Biochemist: Which surface of the target, a TerB family tellurite resistance protein from Gammaproteobacteria, does this 94-residue minibinder cover?

Target: MSNWFDQLKSIVNRHEPAADDNALARAGAVVLLEMAAADDRFEAKELDMVQKAIEGAFGLDGPELEELMAEARSLREQAVSLHDFTRSLRTGLDRDQRDALVGWLWKVALADGHLDRFEEQLLRRLADLLGVPHEEFIRRKHLAAERP

Starting binder: SEVRDILRELREAVEGGESMPKEEVLRKFEVIKRFLMRQIREKMGKKDAEWLEKAVDRFYRSMRRAARMKIGYVNMRELRPFAEFFEEIFNALQ

Predicted complex (target, then binder):
Amino acid sequence: MSNWFDQLKSIVNRHEPAADDNALARAGAVVLLEMAAADDRFEAKELDMVQKAIEGAFGLDGPELEELMAEARSLREQAVSLHDFTRSLRTGLDRDQRDALVGWLWKVALADGHLDRFEEQLLRRLADLLGVPHEEFIRRKHLAAERP
Amino acid sequence: SEVRDILRELREAVEGGESMPKEEVLRKFEVIKRFLMRQIREKMGKKDAEWLEKAVDRFYRSMRRAARMKIGYVNMRELRPFAEFFEEIFNALQ
């Protein structure tokens, strides 16, 4: 009936979610893609791990993940630095989430079984910008090497 | 055993500030969503049903992302808007 349907409309309108609730995931995807492309050896294994990282860290999958990946690639190409993205992640994620993200960054870096000094230096800087202590950064390295 | 009981449990967990395992949260909201989608299709005209189904799906996906971002456990106070939305829709469809 119309009164009943008007009630349903009112409920939906009162609760309507914010317009852009993917901002953290987008920032995370940019950072993860930068790790995957750090040595210009952008491989399918690394891209697959980036997608798994976004699913695990940010809860996206399916068409939303595909669209986010495209947006993040564009943003990464335009970005002068990663500082805006890491600041968003540091303020928007809690400590456990930031620790987990460093773990995912290690998994991306190790995805093809090869880790060079350039990749490790980049990851250490990202962990610093995310506010992850050196002890946890090293712990996540060992965990990722044991369970790629 | 019924969606009303699940909604009460979620509301009490929200009010109490309880932590609930992430997988349990996801399972409970999925049960609610499936029930509501069936109710909508049974009780509403085609066009109105499509509109409300889309709204319920948007809220469900937003809840799902919020819960999946958490490590292990979800502080149920963070899901208050979702628990309230689904309970209000449930009550209106009865």
């Amino acid at each position: 009936m119309s009164n009943w349907f008007d009630q349903l409309k009112s409920i939906v309108n009162r609760h309507e979610p914010a317009a852009d609730d993917n901002a953290l995931a987008r920032a995370g995807a940019v950072v993860l893609l930068e790790m995957a492309a750090a040595d210009d050896r952008f491989e399918a294994k690394e891209l697959d791990m980036v997608q798994k990282a976004i699913e695990g860290a940010f809860g996206l999958d399916g068409p939303e993940l595909e669209e986010l990946m495209a947006e993040a690639r564009s943003l990464r190409e335009q970005a002068v630095s990663l500082h805006d993205f890491t600041r968003s992640l540091r303020t928007g994620l809690d400590r456990d989430q930031r620790d987990a993200l460093v773990g995912w960054l290690w998994k991306v870096a190790l995805a093809d079984g090869h880790l060079d000094r350039f990749e490790e230096q980049l990851l250490r800087r990202l962990a610093d910008l995310l506010g992850v202590p050196h002890e946890e950064f090293i712990r996540r390295k060992h965990l990722a090497a044991e369970r790629p | 055993s019924e969606v009303r009981d699940i909604l009460r449990e979620l509301r009490e967990a929200v009010e109490g500030g309880e932590s609930m395992p992430k997988e349990e949260v996801l399972r409970k909201f999925e049960v609610i969503k499936r029930f509501l989608m069936r109710q909508i299709r049974e009780k509403m005209g085609k066009k109105d049903a499509e509109w409300l189904e889309k709204a319920v799906d948007r809220f469900y996906r937003s809840m799902r992302r919020a819960a999946r971002m958490k490590i292990g456990y979800v502080n149920m106070r963070e899901l208050r808007p979702f628990a309230e939305f689904f309970e209000e829709i449930f009550n209106a469809l009865q």

Structural biologist: Mainly through helices 3 and 4, it covers a hydrophobic stripe on the target's first helix (W4, F5, L8, I11, V12), the stretch from R14 to P17, and an acidic patch (D21, D61, E64). All structures and binding changes here are computed, not measured.

Biochemist: Each candidate builds on the best design so far. What does A66K do?

Structural biologist: It is predicted to be harmless, ranking about the same. Neither alanine nor lysine at this helix 3 position keeps steady contact with the target, and the starting design stays.

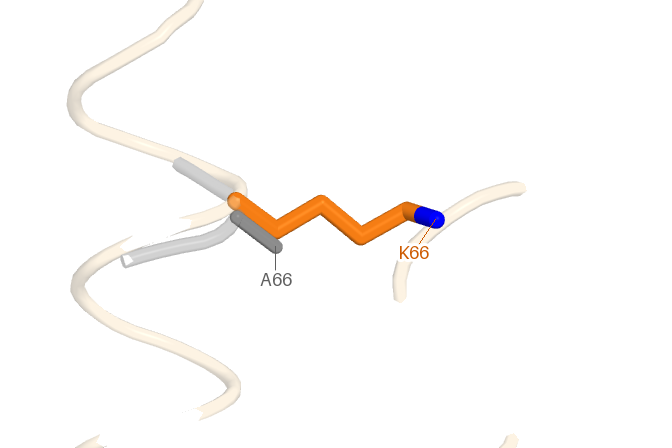
A66K, with the old side chain gray and the new one orange; target residues, blue elsewhere, are too distant to appear. Throughout, dashed lines are the polar contacts of just the one model drawn; the text goes by what most predictions agree on, which may be fewer bonds.

Biochemist: And I71T?

Structural biologist: It ranks worse. The binder's loop residue I71 rests against target D96, while the threonine candidate cannot be placed reliably. The smaller, more polar side chain may give up useful packing.

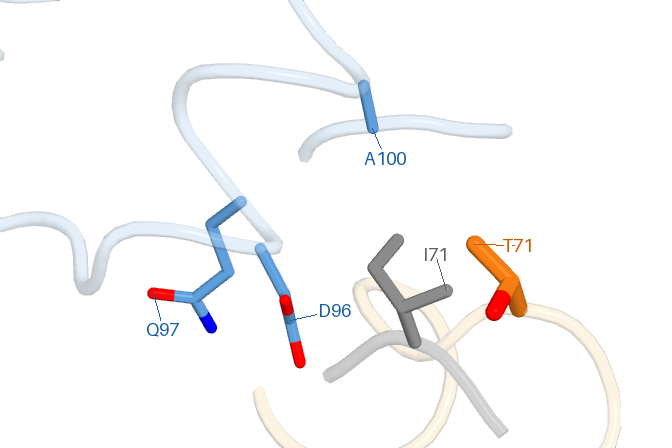
I71T beside target D96, Q97 and A100.

Biochemist: What about R61E/E88Q?

Structural biologist: Predicted binding is weaker. Binder R61 in helix 3 pairs with target E64, and binder E88 in helix 4 with target R14. Reversing one charge and removing the other probably costs both salt bridges, though the new arrangement is uncertain.

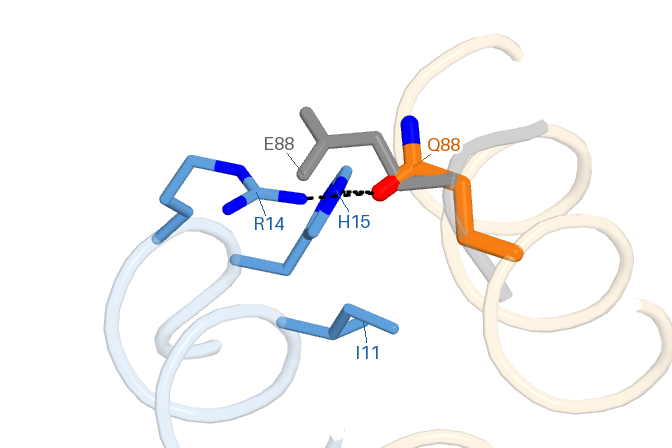
E88Q with target I11, R14 and H15.

Biochemist: How does L52W/R65Q fare?

Structural biologist: It comes out far behind in the prediction, with no dependable binding geometry. In helix 3, L52 meets target L8, and R65 bridges target D21 and E64. Tryptophan may crowd the stripe, and glutamine lacks the charge those acids favor; either could be responsible.

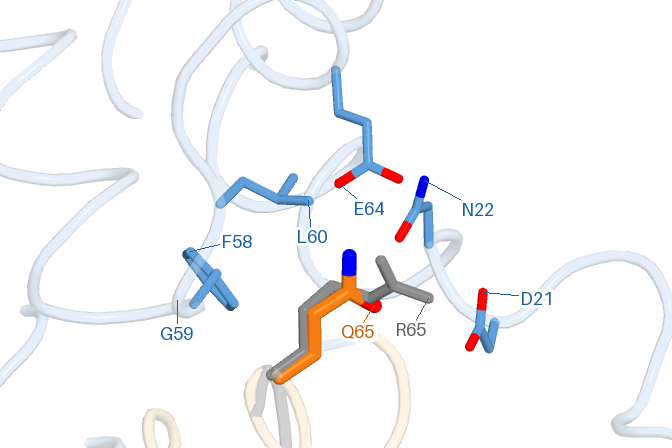
R65Q laid onto the earlier pose, near target D21, N22, L60 and E64.

Biochemist: And R61M/R68Q?

Structural biologist: That is computed to be unfavorable. These helix 3 arginines form salt bridges with target E64 and D61, respectively. The candidate's placement is unclear, but neutral side chains presumably suit the acidic patch less well.

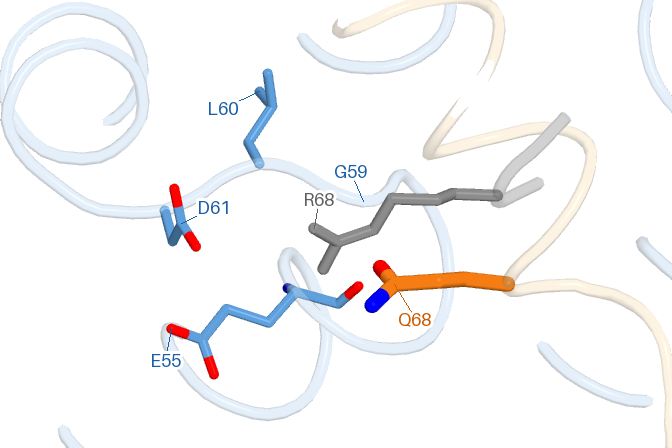
R68Q near target E55, G59, L60 and D61.

Biochemist: What happens with F59I?

Structural biologist: It is predicted to be helpful and is carried forward. In helix 3, phenylalanine lies against target H15, E16 and P17; isoleucine keeps H15 and P17, while binder E88 loses its hydrogen bond to target H15. The smaller side chain may fit better where the target's helix ends, but the contacts alone don't explain the gain.

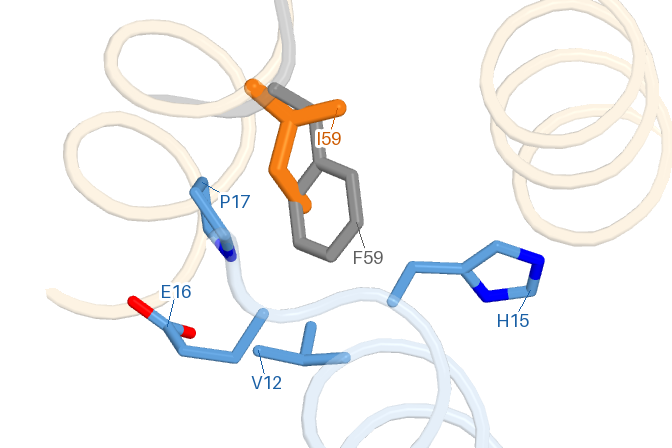
F59I among target V12, H15, E16 and P17.

Biochemist: On that background, what of R58M/P81E?

Structural biologist: It ranks far worse. In helix 3, methionine gives up R58's salt bridge to target E16. In helix 4, where proline only grazes target H15, E81 makes a backbone hydrogen bond to it. Despite other new polar contacts, binder I59 leaves target H15 and P17, and binder S62 loses its hydrogen bond to target D21, suggesting a less well seated helix 3.

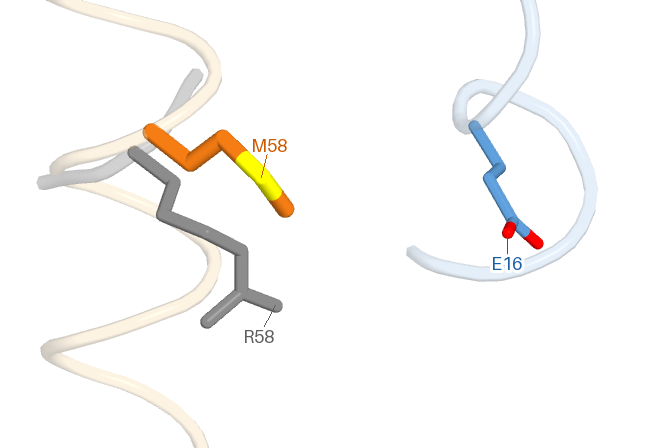
R58M beside target E16.

Biochemist: And R65M/F85Y?

Structural biologist: Predicted binding is much weaker, and the complex is poorly defined. Methionine cannot reproduce binder R65's salt bridges or its hydrogen bond to target N22. F85, in helix 4, nestles against target I11, V12 and H15, where an added hydroxyl may be hard to bury.

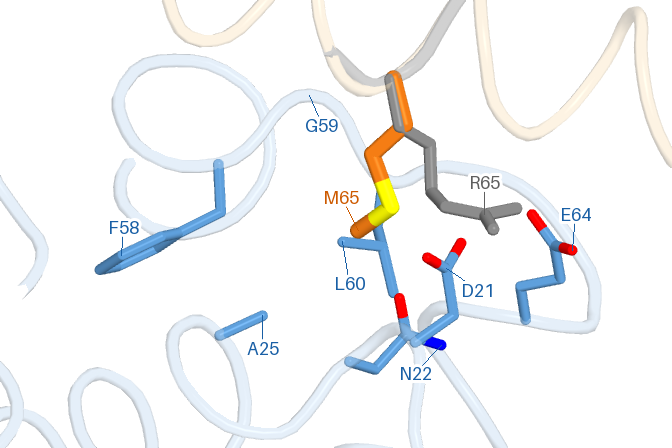
R65M superimposed on the earlier pose, near target D21, N22, L60 and E64.

Biochemist: What does R61Y do?

Structural biologist: It is predicted to be very harmful. No trustworthy placement emerges, but this lone substitution suggests that the salt bridge to target E64 matters, or that an aromatic ring fits badly there.

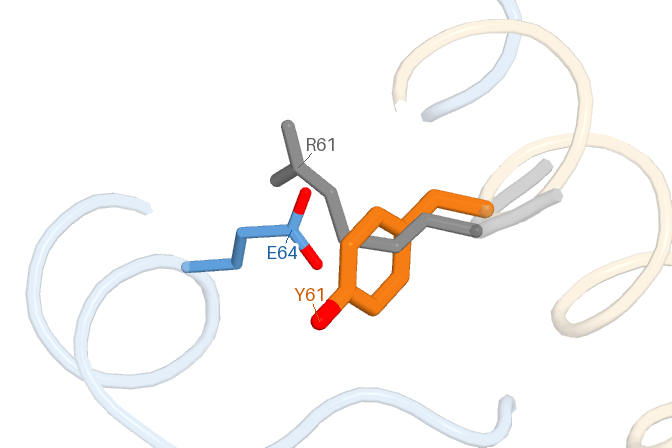
R61Y beside target E64.

Biochemist: How about D48I/A66K?

Structural biologist: It comes out ahead in the prediction, and both substitutions are kept. In helix 3, isoleucine replaces a charged aspartate against target F5, a more natural partner for that ring. Binder W51 gains contact with target L8 and binder P81 a backbone hydrogen bond to target H15, while binder M44 and L93 lose some packing on the stripe. K66 still has no steady partner and is neutral alone in the starting design, so D48I is the likelier cause.

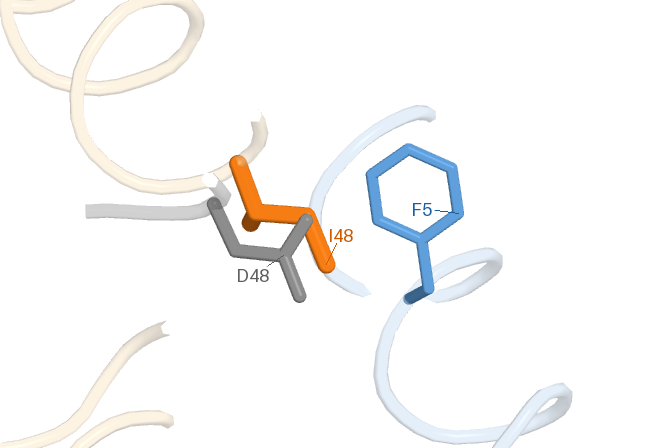
D48I beside target F5.

Biochemist: And I59H/K70V?

Structural biologist: That is computed to be strongly unfavorable. Histidine retains the packing against target H15 and P17 and adds a hydrogen bond to the H15 backbone; binder P81 loses its bond to that residue, while binder E88 regains one. The binder's loop position 70 only skims the target either way. Burying a polar ring may be costly, but the contacts give no clear explanation.

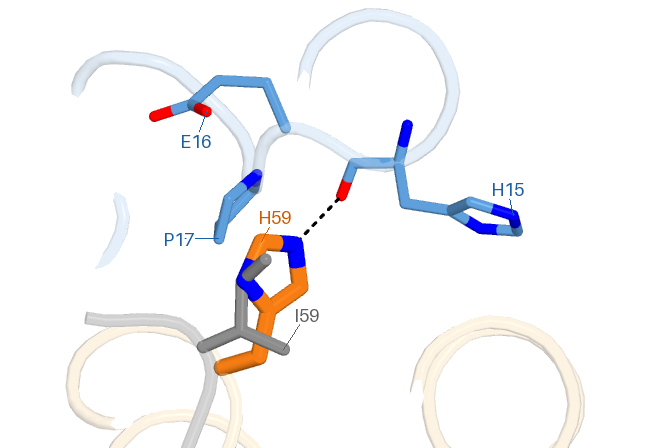
I59H with target H15, E16 and P17.

Biochemist: What about M69R/P81S?

Structural biologist: It ranks far worse. At the end of helix 3, arginine touches target F58 as methionine does, and serine keeps the backbone hydrogen bond to target H15 while adding another. The contacts don't account for the drop; a charge beside that phenylalanine or the loss of proline's rigidity might.

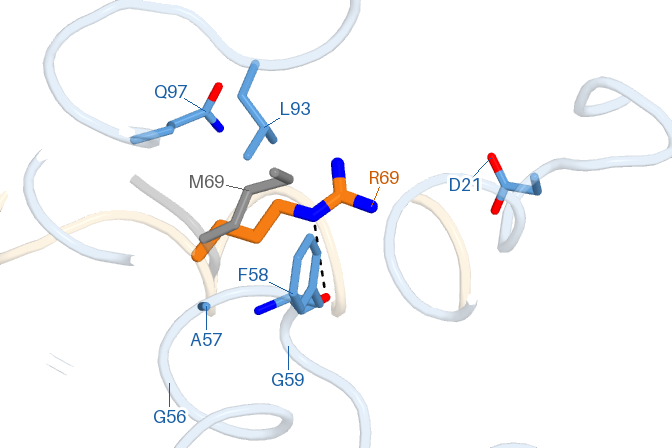
M69R near target D21, F58, L93 and Q97.

Biochemist: How does F85Y/I89F do?

Structural biologist: It falls far behind in the prediction, without a credible docked arrangement. Both original helix 4 residues press against target I11, so enlarging them together may overfill a snug hydrophobic site.

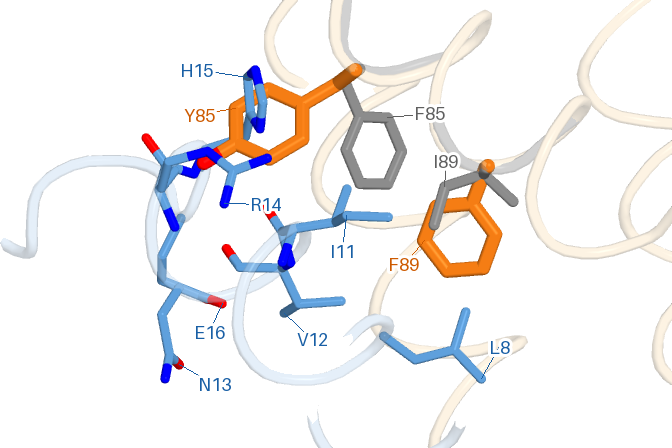
F85Y/I89F laid onto the earlier pose, near target L8, I11, V12 and H15.

Biochemist: And E84W/E88K?

Structural biologist: Predicted binding is much weaker. In helix 4, E84 hardly reaches target H15, whereas E88 lies against target I11 and pairs with target R14. The new geometry is unresolved, but lysine would plausibly repel that arginine, and tryptophan's bulk may contribute.

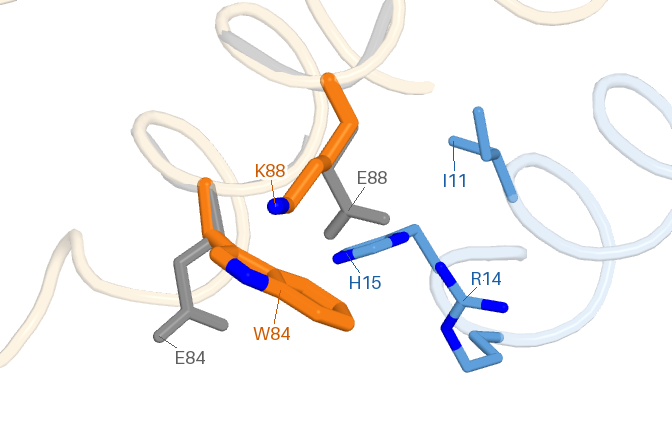
E84W/E88K overlaid on the earlier pose, with target I11, R14 and H15.

Biochemist: What does R65V/R68W give?

Structural biologist: It is predicted to be very harmful. Binder R65 bridges target D21 and E64, while binder R68 bridges target D61 and hydrogen bonds to the backbone of target G59. Hydrophobic replacements cannot supply those charge pairs, which may be why no convincing complex appears.

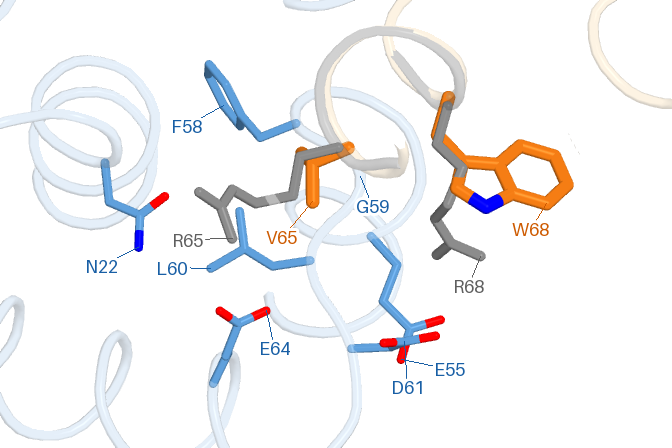
R65V/R68W laid onto the earlier pose, near target N22, G59, D61 and E64.

Biochemist: And M20I/K47E?

Structural biologist: Predicted binding is stronger, making this the best design so far. Neither binder position 20, in strand 1, nor 47, in helix 3, has a steady target contact before or after, so contacts don't explain it. An effect on the binder's own fold or charge is possible.

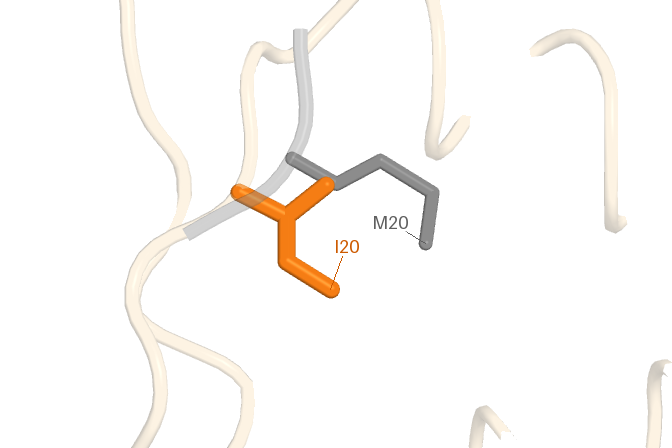
M20I, with no target residue near enough to draw.

Biochemist: What about A55H?

Structural biologist: It ranks far worse. Both side chains touch target V12 from helix 3, but with histidine, binder F85 loses that valine, and binder R58 replaces S62 against target P17. The larger ring probably pushes its neighbors out of position.

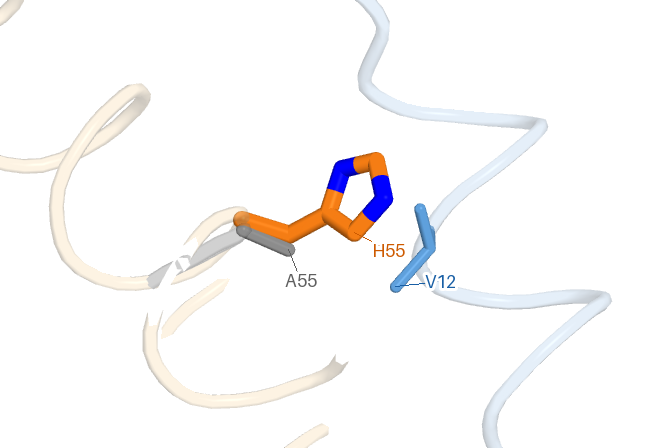
A55H beside target V12.

Biochemist: Which design is best overall?

Structural biologist: The one carrying M20I/K47E/D48I/F59I/A66K. It ranks far better than the start, and its interface is predicted with confidence.

Final binder: SEVRDILRELREAVEGGESIPKEEVLRKFEVIKRFLMRQIREKMGKEIAEWLEKAVDRIYRSMRRKARMKIGYVNMRELRPFAEFFEEIFNALQ

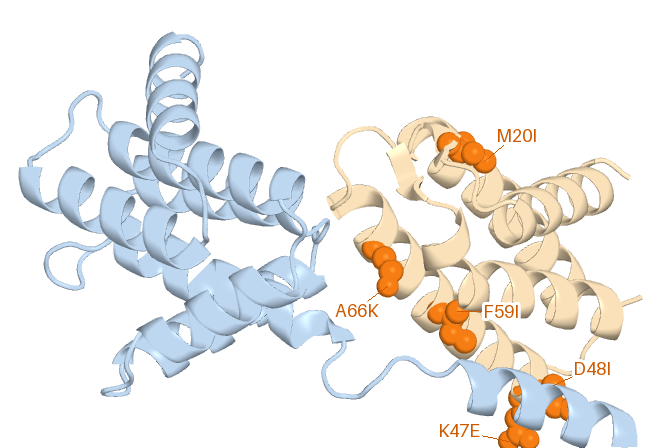
The final complex, with the target pale blue, the binder pale orange and the side chains that differ from the start as orange spheres.

Biochemist: So what does this target want from a binder?

Structural biologist: The predictions favor a close hydrophobic fit along the target's first helix, supplied by binder I48, W51, L52, F85 and I89, with a small alanine at 55 and isoleucine at 59. They also favor complementary charges: binder R61, R64, R65 and R68 over the acidic patch, R58 opposite target E16, and E88 opposite target R14. At the edge, binder M69 and I71 provide nonpolar packing.

They disfavor replacing the interface arginines tested, adding bulk against the stripe, and putting polar side chains at 59, 69 or 71, though much of that evidence comes from paired substitutions whose effects cannot be separated. An extra hydrogen bond to target H15 is no guarantee of stronger predicted binding.